# Side-chain replacements in an antibody against a gene transfer agent family protein

The target was a gene transfer agent family protein from Hyphomicrobiales: MINPHKGEVAFTADERRYVLHYSIDAICALEESAGKGFPALVQEMADPDKMSVSLLRKVLWAGLREHHPDLTLKDAGELILGAGGMVGLFPHIERAIAAAFPAATESGDARPQ

The starting binder was an antibody Fv: VH: QVQLQESGPGLVKPSETLSLTCTVSGFSVSSNALHWVRQAPGKGLEWLGVIFLGRFTNYNTPFTSRLTISVDTSKNQFSLKLSSVTAADTAVYYCARFDLDYFLHWGQGTLVTVSS VL: EIVLTQSPDFQSVTPKEKVTITCRASQSVGYLLHWYQQKPDQSPKLLIKHASTLESGIPSRFSGSGSGTDFTLTINSLEAEDAATYYCQQKYFLLTTFGQGTKLEIK

In silico complex, binder last:
């Protein structure tokens, strides 16, 4: 269903499954929507006094674009409560961002895949 | 297996910079959220800061002017530098990695004493 | 800023007692509240994740409850090996804090 090696992270809202993926295209869409560079947006998310629902829905929308291309910004905002709110979404968003930046790998690390 | 290990000098003079390195294995420093936590003798755990994806930092407010966390991807290490130290900075320093939103993997800890 | 306040700071306990430790957050953290045990000269060890989920390998005498701002760690029928310091920890995006700790000693 999801592939973590592709940077995909799933979550559930209102008994429906959604897939986050922060590809380069998704990050570009987020920056365009927010009018700020991604590093500045990460810093805003990390500050509870500056984070907003408006920013959260843009971040959510951008991450959902690849697997849910018909989902609008308004639709992303409507998911927030069903997904457990800002607090419920942050672990999924953080994991999805982290998965989108795979390491320069690992030669010599023989982990099972 | 996931492992973290702190290294660096155990003694630092006041007003100098405390410098520690965490060497990690089983994961990449550039694909994770990696943390420093300290504990002064007889005191509680104090979160210092995080480096996320080898580039995004967030520091606990009292440390924003003195603390730098950075990575060396080629050595799979991340580092702490705390400038202008005083005796209040004497502590055991831990490096740690989240699994999701909690700390499952901790280093062993290294005592750093700030003394003349 | 999110502050976690634990109670009590210290408690002297008898084996087989039920022990309750509380953690209060200055603002809601949902279920993103975790409990750790730390014995002398050791790194902290995860006990309870997401307020109430017991970590694998942790004895069933440990349990957690709560959500939002008020959380409780309970030890049913304390054992001598449970003498340790206990910390709550919250997670926000790229931000975390610990409670000040609760030290349990055996009488």
């Amino acid at each position: 269903m999801i592939n973590p090696h592709k940077g995909e992270v799933a979550f559930t809202a209102d008994e429906r499954r959604y897939v986050l993926h922060y590809s380069i295209d998704a990050i570009c869409a987020l920056e365009e929507s927010a009018g700020k560079g991604f590093p500045a947006l990460v810093q805003e998310m990390a500050d509870p006094d500056k984070m907003s629902v408006s920013l959260l829905r843009k971040v959510l929308w951008a991450g959902l674009r690849e697997h849910h291309p018909d989902l609008t910004l308004k639709d992303a905002g409507e998911l927030i409560l069903g997904a457990g709110g800002m607090v419920g979404l942050f672990p999924h968003i953080e994991r999805a961002i982290a998965a989108a930046f795979p390491a320069a790998t690992e030669s010599g690390d023989a982990r099972p895949q | 297996q996931v492992q973290l290990q702190e290294s660096g000098p155990g003694l630092v003079k006041p007003s100098e910079t405390l410098s520690l390195t965490c060497t990690v294995s089983g994961f990449s420093v550039s694909s994770n959220a990696l943390h420093w936590v300290r504990q002064a003798p007889g005191k509680g755990l104090e979160w210092l800061g995080v480096i996320f994806l080898g580039r995004f930092t967030n520091y606990n407010t009292p440390f924003t002017s003195r603390l730098t966390i950075s990575v060396d991807t080629s050595k799979n290490q991340f580092s702490l530098k705390l400038s202008s130290v005083t005796a209040a900075d004497t502590a055991v320093y831990y490096c740690a990695r989240f699994d999701l939103d909690y700390f499952l993997h901790w280093g062993q800890g290294t005592l750093v004493t700030v003394s003349s | 800023e999110i502050v976690l306040t634990q109670s009590p700071d210290f408690q002297s306990v008898t084996p087989k007692e039920k022990v309750t430790i509380t953690c209060r957050a200055s603002q809601s953290v949902g279920y993103l509240l975790h409990w750790y045990q730390q014995k002398p000269d050791q790194s902290p060890k995860l006990l309870i994740k997401h307020a109430s989920t017991l970590e694998s390998g942790i004895p069933s005498r440990f349990s957690g409850s709560g959500s939002g701002t008020d959380f409780t760690l309970t030890i049913n029928s304390l054992e001598a090996e449970d003498a340790a310091t206990y910390y709550c920890q919250q997670k926000y995006f790229l931000l975390t804090t610990f409670g000040q700790g609760t030290k349990l000693e055996i009488k």

The site combined helical target residues from Phe38 to Ala46 and from Met86 to Ala98 with loops around Pro48 and Phe101. It was largely hydrophobic, but included charged residues such as Glu94 and Arg95.

Binder residues carry H: or L: for the heavy or light chain, while target residues have no prefix. Numbering is sequential along each chain. All structures and binding effects here are computed predictions, not measurements.

## 1. H:Leu104Lys + L:Tyr31Trp

As a result of H:Leu104Lys + L:Tyr31Trp, predicted affinity was gained over the starting design. In CDR-L1, the tyrosine had made no lasting contact, whereas the larger tryptophan reached Gly84. Position H:104, in CDR-H3, engaged the target with neither side chain. Elsewhere, the backbone of L:Leu94 gained a hydrogen bond to Glu94.

Neither replacement was tested alone, so the credit could not be divided. Both entered the running best.

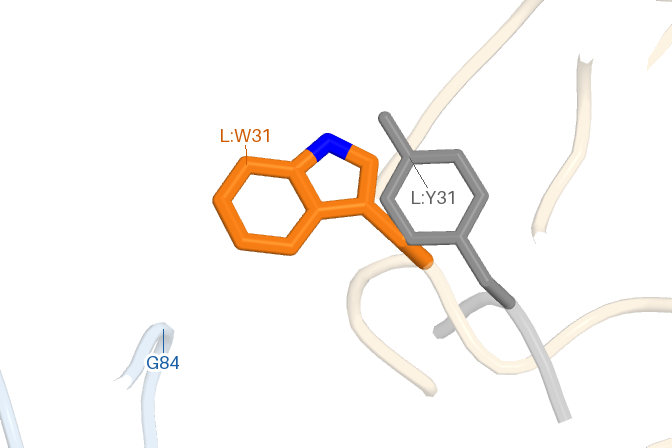
L:Tyr31Trp beside Gly84, with the old side chain gray, the new one orange and the target blue. The close-ups each come from a single predicted structure, whose polar contacts are dashed; only those that persist from model to model count as bonds in the text.

## 2. H:Leu53Ala

For H:Leu53Ala, the predicted binding verdict was favorable. This CDR-H2 leucine had rested against Ala98 and Phe101, which alanine only grazed. The binder shifted, bringing H:Phe56 against Phe38 and Phe101, and L:Phe93 against Ile93, although H:Asp101 left Pro91. Trimming one side chain may have let the aromatic rings settle more fully. Alanine was carried forward.

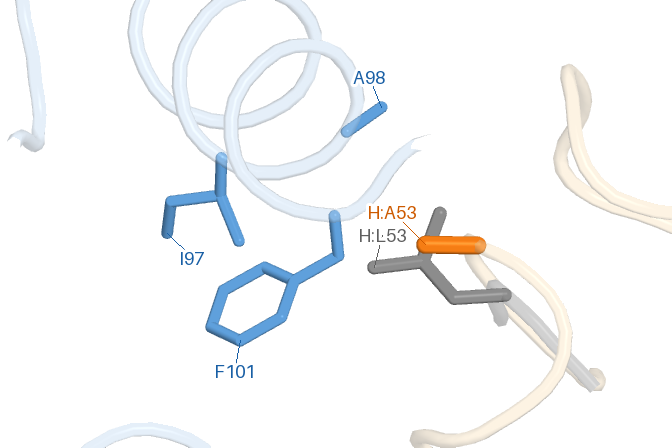
H:Leu53Ala with Ile97, Ala98 and Phe101.

## 3. H:Phe52Leu

The computed effect of H:Phe52Leu on binding was positive. Leucine kept this CDR-H2 position's contacts with Glu94, Ile97 and Ala98, while H:Phe56 gained one with Ile97. A smaller, still hydrophobic side chain probably fitted the helix better and left room for the nearby ring. This variant became the running best.

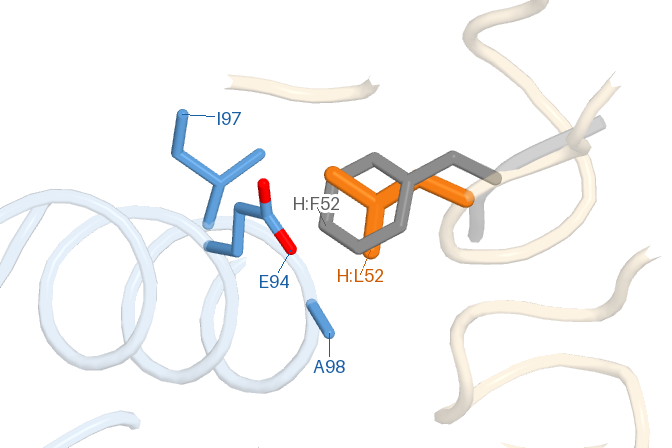
H:Phe52Leu with Glu94, Ile97 and Ala98.

## 4. H:Ser28Thr

With H:Ser28Thr, the modeled binder appeared to hold the target about as tightly as the running best. Neither residue made a steady contact from this CDR-H1 position, so the added methyl group presumably had little to act on. Serine stayed.

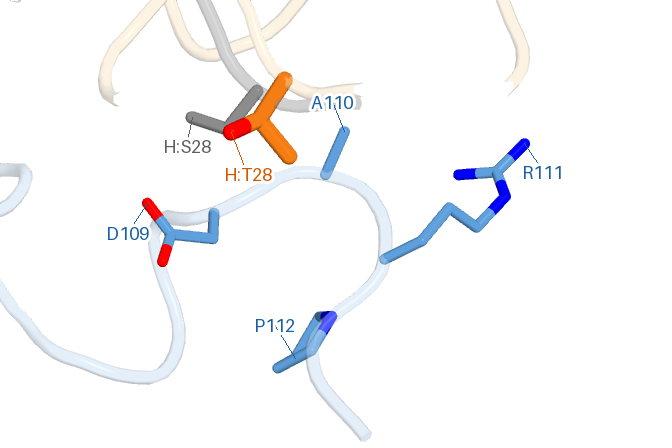
H:Ser28Thr with the target stretch from Asp109 to Pro112.

## 5. H:Arg55Ile

H:Arg55Ile was expected to leave binding much as it was. In CDR-H2, isoleucine lay against Phe101 as arginine had, suggesting that this contact did not need a positive charge. The running best kept arginine.

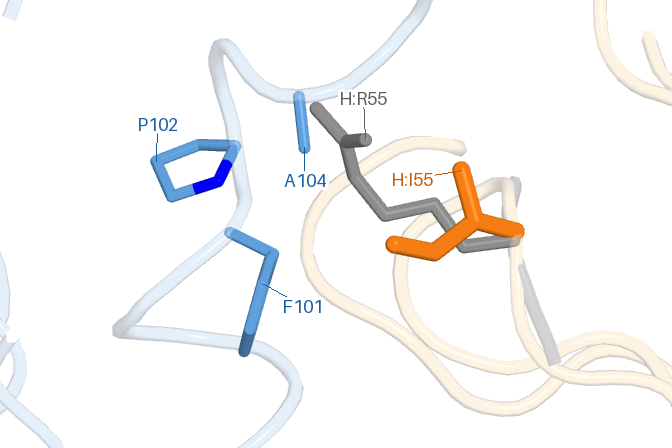
H:Arg55Ile with Phe101, Pro102 and Ala104.

## 6. H:Leu52Trp

As a result of H:Leu52Trp, much predicted affinity was lost. Tryptophan still met Glu94, Ile97 and Ala98, but other contacts disappeared: H:Phe56 with Ile97, H:Asn58 with Ala46, and L:Leu32 with Pro91. The bulky indole probably kept its own partners at the expense of the surrounding fit. Leucine stayed.

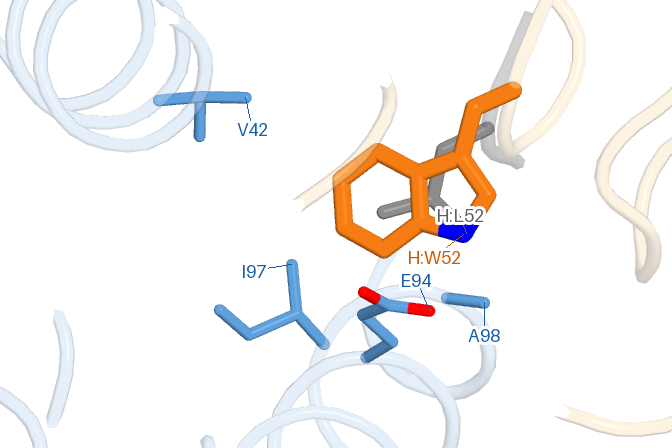
H:Leu52Trp with Val42, Glu94, Ile97 and Ala98.

## 7. H:Leu52Phe + H:Arg55Gly

For H:Leu52Phe + H:Arg55Gly, the computed binding verdict was strongly unfavorable. The binder moved, and phenylalanine retained only Ala98 among leucine's partners. Glycine gave up Phe101 and merely brushed Arg111, while H:Phe56 lost Phe38 and Ile97.

Phenylalanine had already compared poorly with leucine here. Glycine may have added to the damage by loosening CDR-H2, but it was not tested alone. Neither replacement was kept.

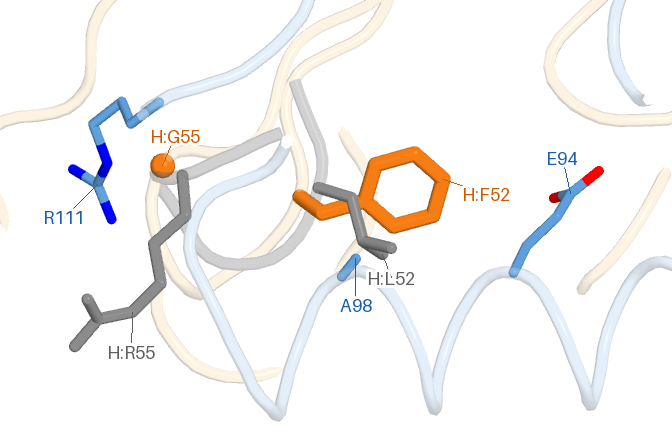
H:Leu52Phe + H:Arg55Gly with Glu94, Ala98 and Arg111, the old binder overlaid on the new pose.

## 8. H:Phe27Trp

The predicted effect of H:Phe27Trp on binding was roughly neutral. Neither ring engaged the target consistently from this CDR-H1 position, so the extra aromatic surface apparently went unused. Phenylalanine was retained.

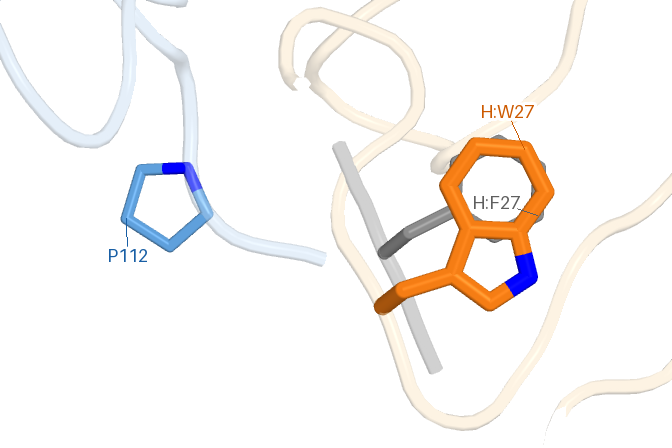
H:Phe27Trp with Pro112.

## 9. H:Phe27Leu + L:Ser28Lys

With H:Phe27Leu + L:Ser28Lys, the modeled antibody appeared to bind about as tightly as before. Position H:27 still had no steady partner. In CDR-L1, serine had skimmed Val87, and lysine made no lasting contact. Both positions seemed peripheral, and the running best was unchanged.

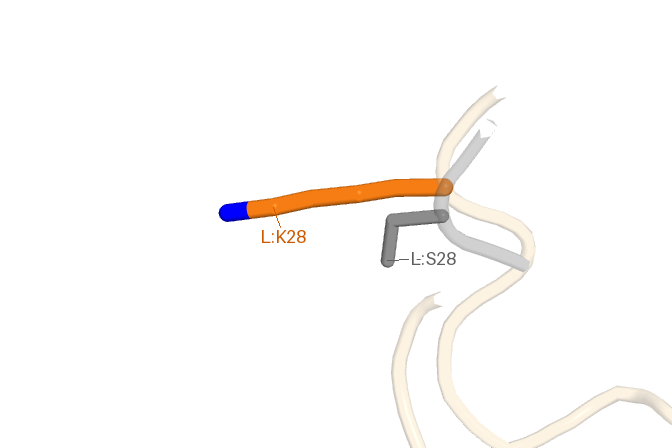
L:Ser28Lys, with no target residue near enough to draw.

## 10. H:Leu52Asn

H:Leu52Asn was expected to weaken binding greatly. Leucine's packing against Glu94, Ile97 and Ala98 gave way to glancing contact with Glu94 and Arg95. In the shifted pose, H:Thr57 lost its backbone hydrogen bond to Gln43, and L:Phe93 left Ile97. Asparagine is near leucine in size, so its polar amide was the likely mismatch for this patch. It was not kept.

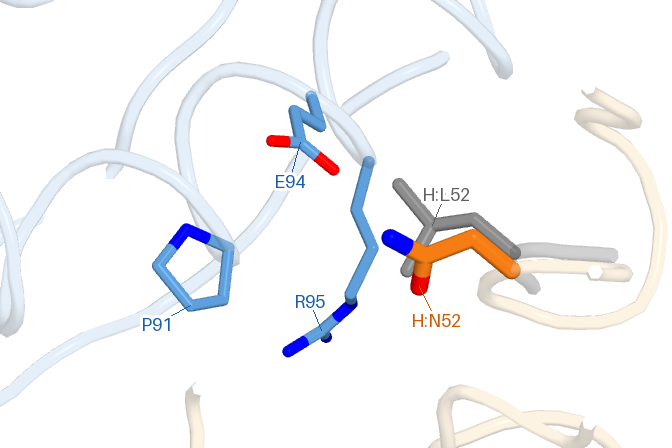
H:Leu52Asn with Pro91, Glu94 and Arg95, the old binder overlaid on the new pose.

## 11. H:Arg55Tyr

As a result of H:Arg55Tyr, predicted affinity was neither clearly gained nor lost. Tyrosine dropped arginine's contact with Phe101 and found no steady substitute, which suggested that this contact contributed little. Arginine remained.

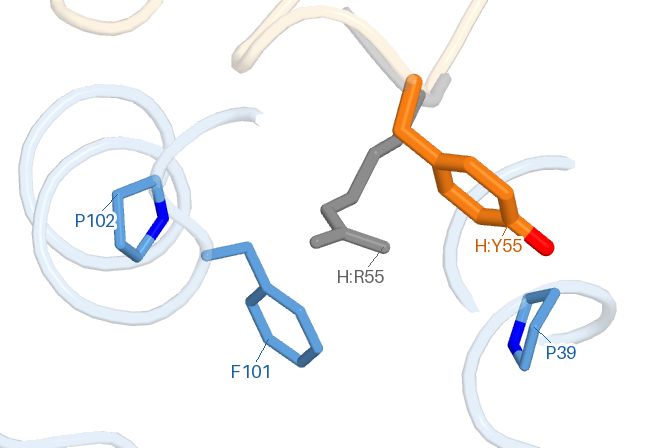
H:Arg55Tyr with Pro39, Phe101 and Pro102.

## 12. L:Lys91Gln + L:Tyr92Asn

For L:Lys91Gln + L:Tyr92Asn, the predicted binding verdict was strongly unfavorable. In CDR-L3, lysine had formed a salt bridge with Glu94, and tyrosine had nestled against Pro48, Met51 and Phe90. The variant could not be placed reliably on the target, leaving its contacts unknown. Losing the charge, the ring or both could have been responsible. The pair was discarded.

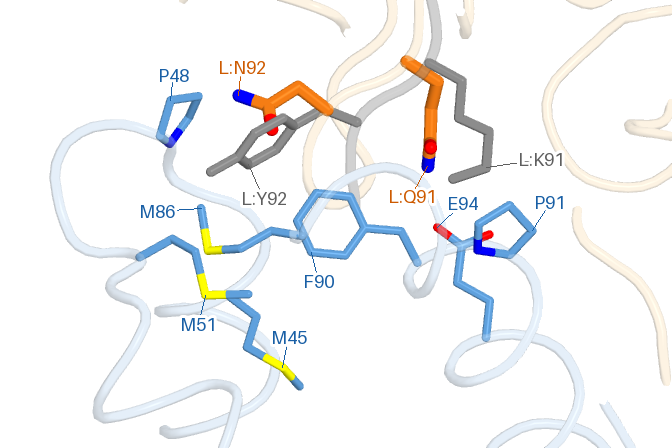
L:Lys91Gln + L:Tyr92Asn overlaid on the earlier pose, near Pro48, Met51, Phe90 and Glu94.

## 13. L:Lys91Arg

The computed effect of L:Lys91Arg on binding was about neutral. Arginine preserved the salt bridge with Glu94 and picked up Pro91, which L:Leu32 lost. Either positive side chain seemed able to serve here, and lysine stayed.

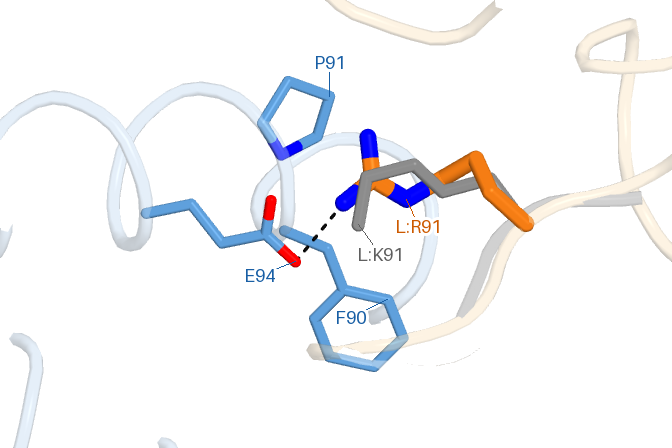
L:Lys91Arg with Phe90, Pro91 and Glu94.

## 14. H:Asn58Lys + L:Phe93Lys

With H:Asn58Lys + L:Phe93Lys, the antibody was predicted to bind far less tightly. The CDR-H2 asparagine had touched Ala46 and hydrogen-bonded to its backbone. The CDR-L3 phenylalanine had sat among Met45, Ala46, Phe90, Ile93, Glu94 and Ile97.

No dependable pose emerged for the variant. Burying a charge in that mostly nonpolar patch would plausibly be costly, but the two effects were not separated. Neither lysine was adopted.

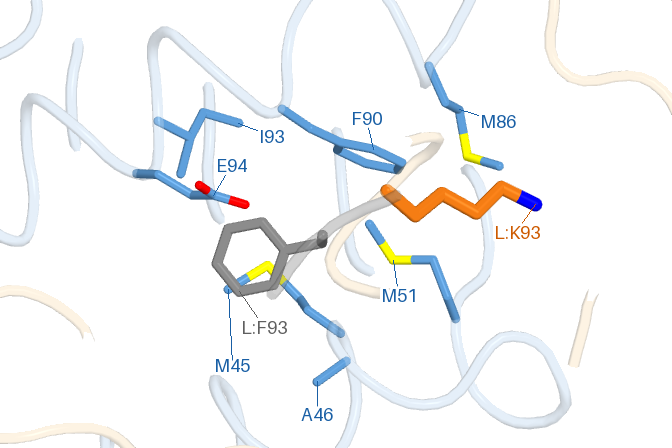
L:Phe93Lys overlaid on the earlier pose, near Met45, Ala46, Phe90, Ile93 and Glu94.

## 15. H:Ser28Asp

H:Ser28Asp was expected to leave binding essentially as it was. Where serine had lacked a steady contact, aspartate lightly touched Ala103, and H:Ser30 gained a hydrogen bond to that residue's backbone. These additions brought no evident benefit, perhaps because water competes for such bonds. Serine was retained.

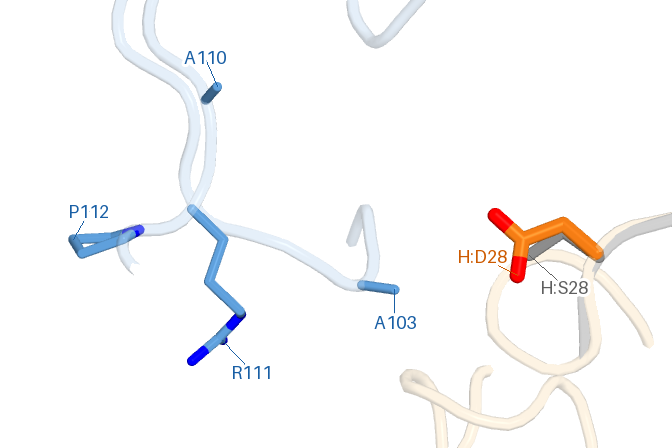
H:Ser28Asp with Ala103, Ala110, Arg111 and Pro112.

## 16. H:Tyr102Asp + L:Lys91Asn

As a result of H:Tyr102Asp + L:Lys91Asn, predicted affinity was lost. Asparagine gave up the salt bridge with Glu94 and found no stable partner. Position H:102, in CDR-H3, had none before or after, but nearby H:Asp99 gained a salt bridge with Arg95 and H:Leu100 met His92. These gains apparently fell short of replacing the lysine's contribution, and the running best stood.

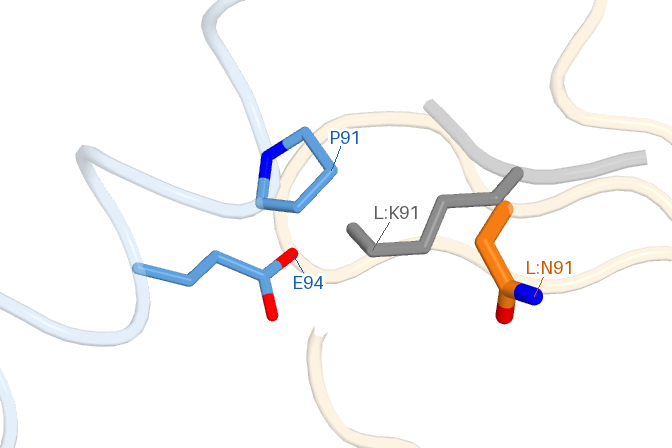
L:Lys91Asn with Pro91 and Glu94.

## 17. L:Lys91Asn

For L:Lys91Asn alone, the computed binding verdict was strongly unfavorable. With the positive partner of Glu94 removed, the binder had no reliable placement, supporting the importance of that salt bridge. The milder loss in the preceding variant suggested that H:Tyr102Asp had partly compensated, perhaps through the neighboring CDR-H3 contacts. Lysine was kept.

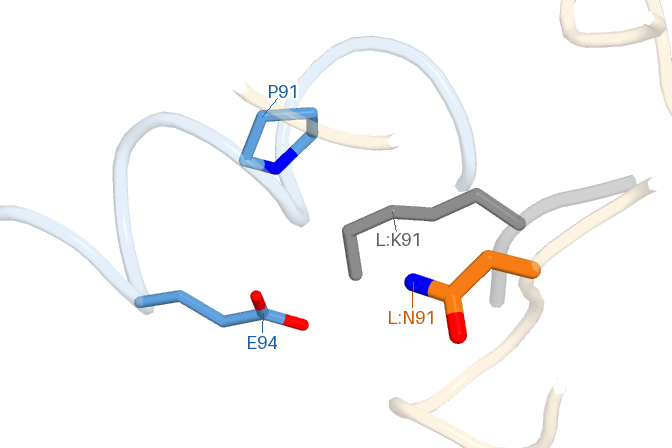
L:Lys91Asn overlaid on the earlier pose, with Pro91 and Glu94.

## 18. H:Thr57Leu

The predicted effect of H:Thr57Leu on binding was close to neutral. This CDR-H2 position hydrogen-bonded to Gln43 through its backbone both before and after, which probably explained why the side chain mattered little. Threonine stayed.

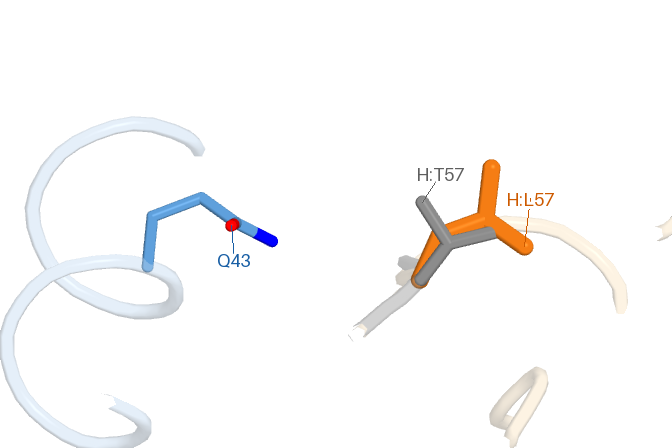
H:Thr57Leu with Gln43.

## The overall best design

The best design came from variant 3 and carried H:Phe52Leu + H:Leu53Ala + H:Leu104Lys + L:Tyr31Trp. Its predicted binding was far better than at the start, and its interface was modeled with confidence. Neither H:Lys104 nor L:Trp31 held a steady target contact in it, so the final contacts did not explain their joint benefit.

Its sequence was: VH: QVQLQESGPGLVKPSETLSLTCTVSGFSVSSNALHWVRQAPGKGLEWLGVILAGRFTNYNTPFTSRLTISVDTSKNQFSLKLSSVTAADTAVYYCARFDLDYFKHWGQGTLVTVSS VL: EIVLTQSPDFQSVTPKEKVTITCRASQSVGWLLHWYQQKPDQSPKLLIKHASTLESGIPSRFSGSGSGTDFTLTINSLEAEDAATYYCQQKYFLLTTFGQGTKLEIK

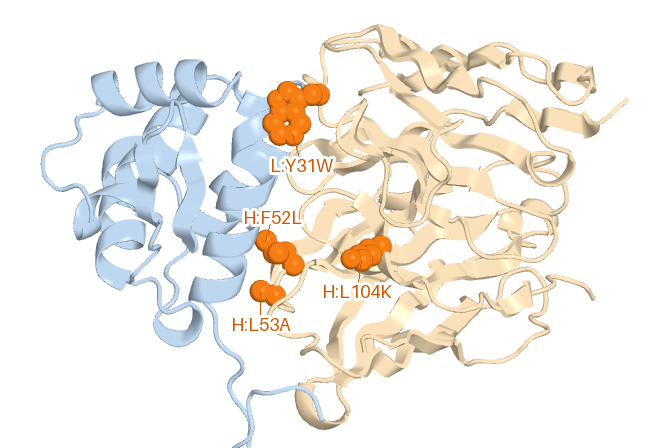
The final complex, with the target pale blue, the binder pale orange and the replaced side chains as orange spheres.

## What this target wants from a binder

The predictions favored an interface carried by CDR-L3 and CDR-H2. In CDR-L3, that meant lysine or arginine at L:91 to pair with Glu94. Aromatic residues at L:92 and L:93 covered the hydrophobic surface around Phe90, although each was replaced only alongside another residue.

In CDR-H2, the predictions favored a medium-sized hydrophobic residue at H:52, where leucine outperformed phenylalanine, tryptophan and asparagine, and a small one at H:53. Both choices seemed to help H:Phe56 reach Phe38, Ile97 and Phe101. Hydrogen bonds from H:Asn58 and the H:57 backbone completed this loop's contacts.

The replacements tried at H:27, H:28, H:57 and L:28 made little difference, as did isoleucine or tyrosine at H:55. The predictions argued against bulk or polarity at H:52 and against losing the charge at L:91. On the weaker evidence of paired replacements, they also discouraged glycine at H:55, asparagine at L:92, and lysine at H:58 and L:93.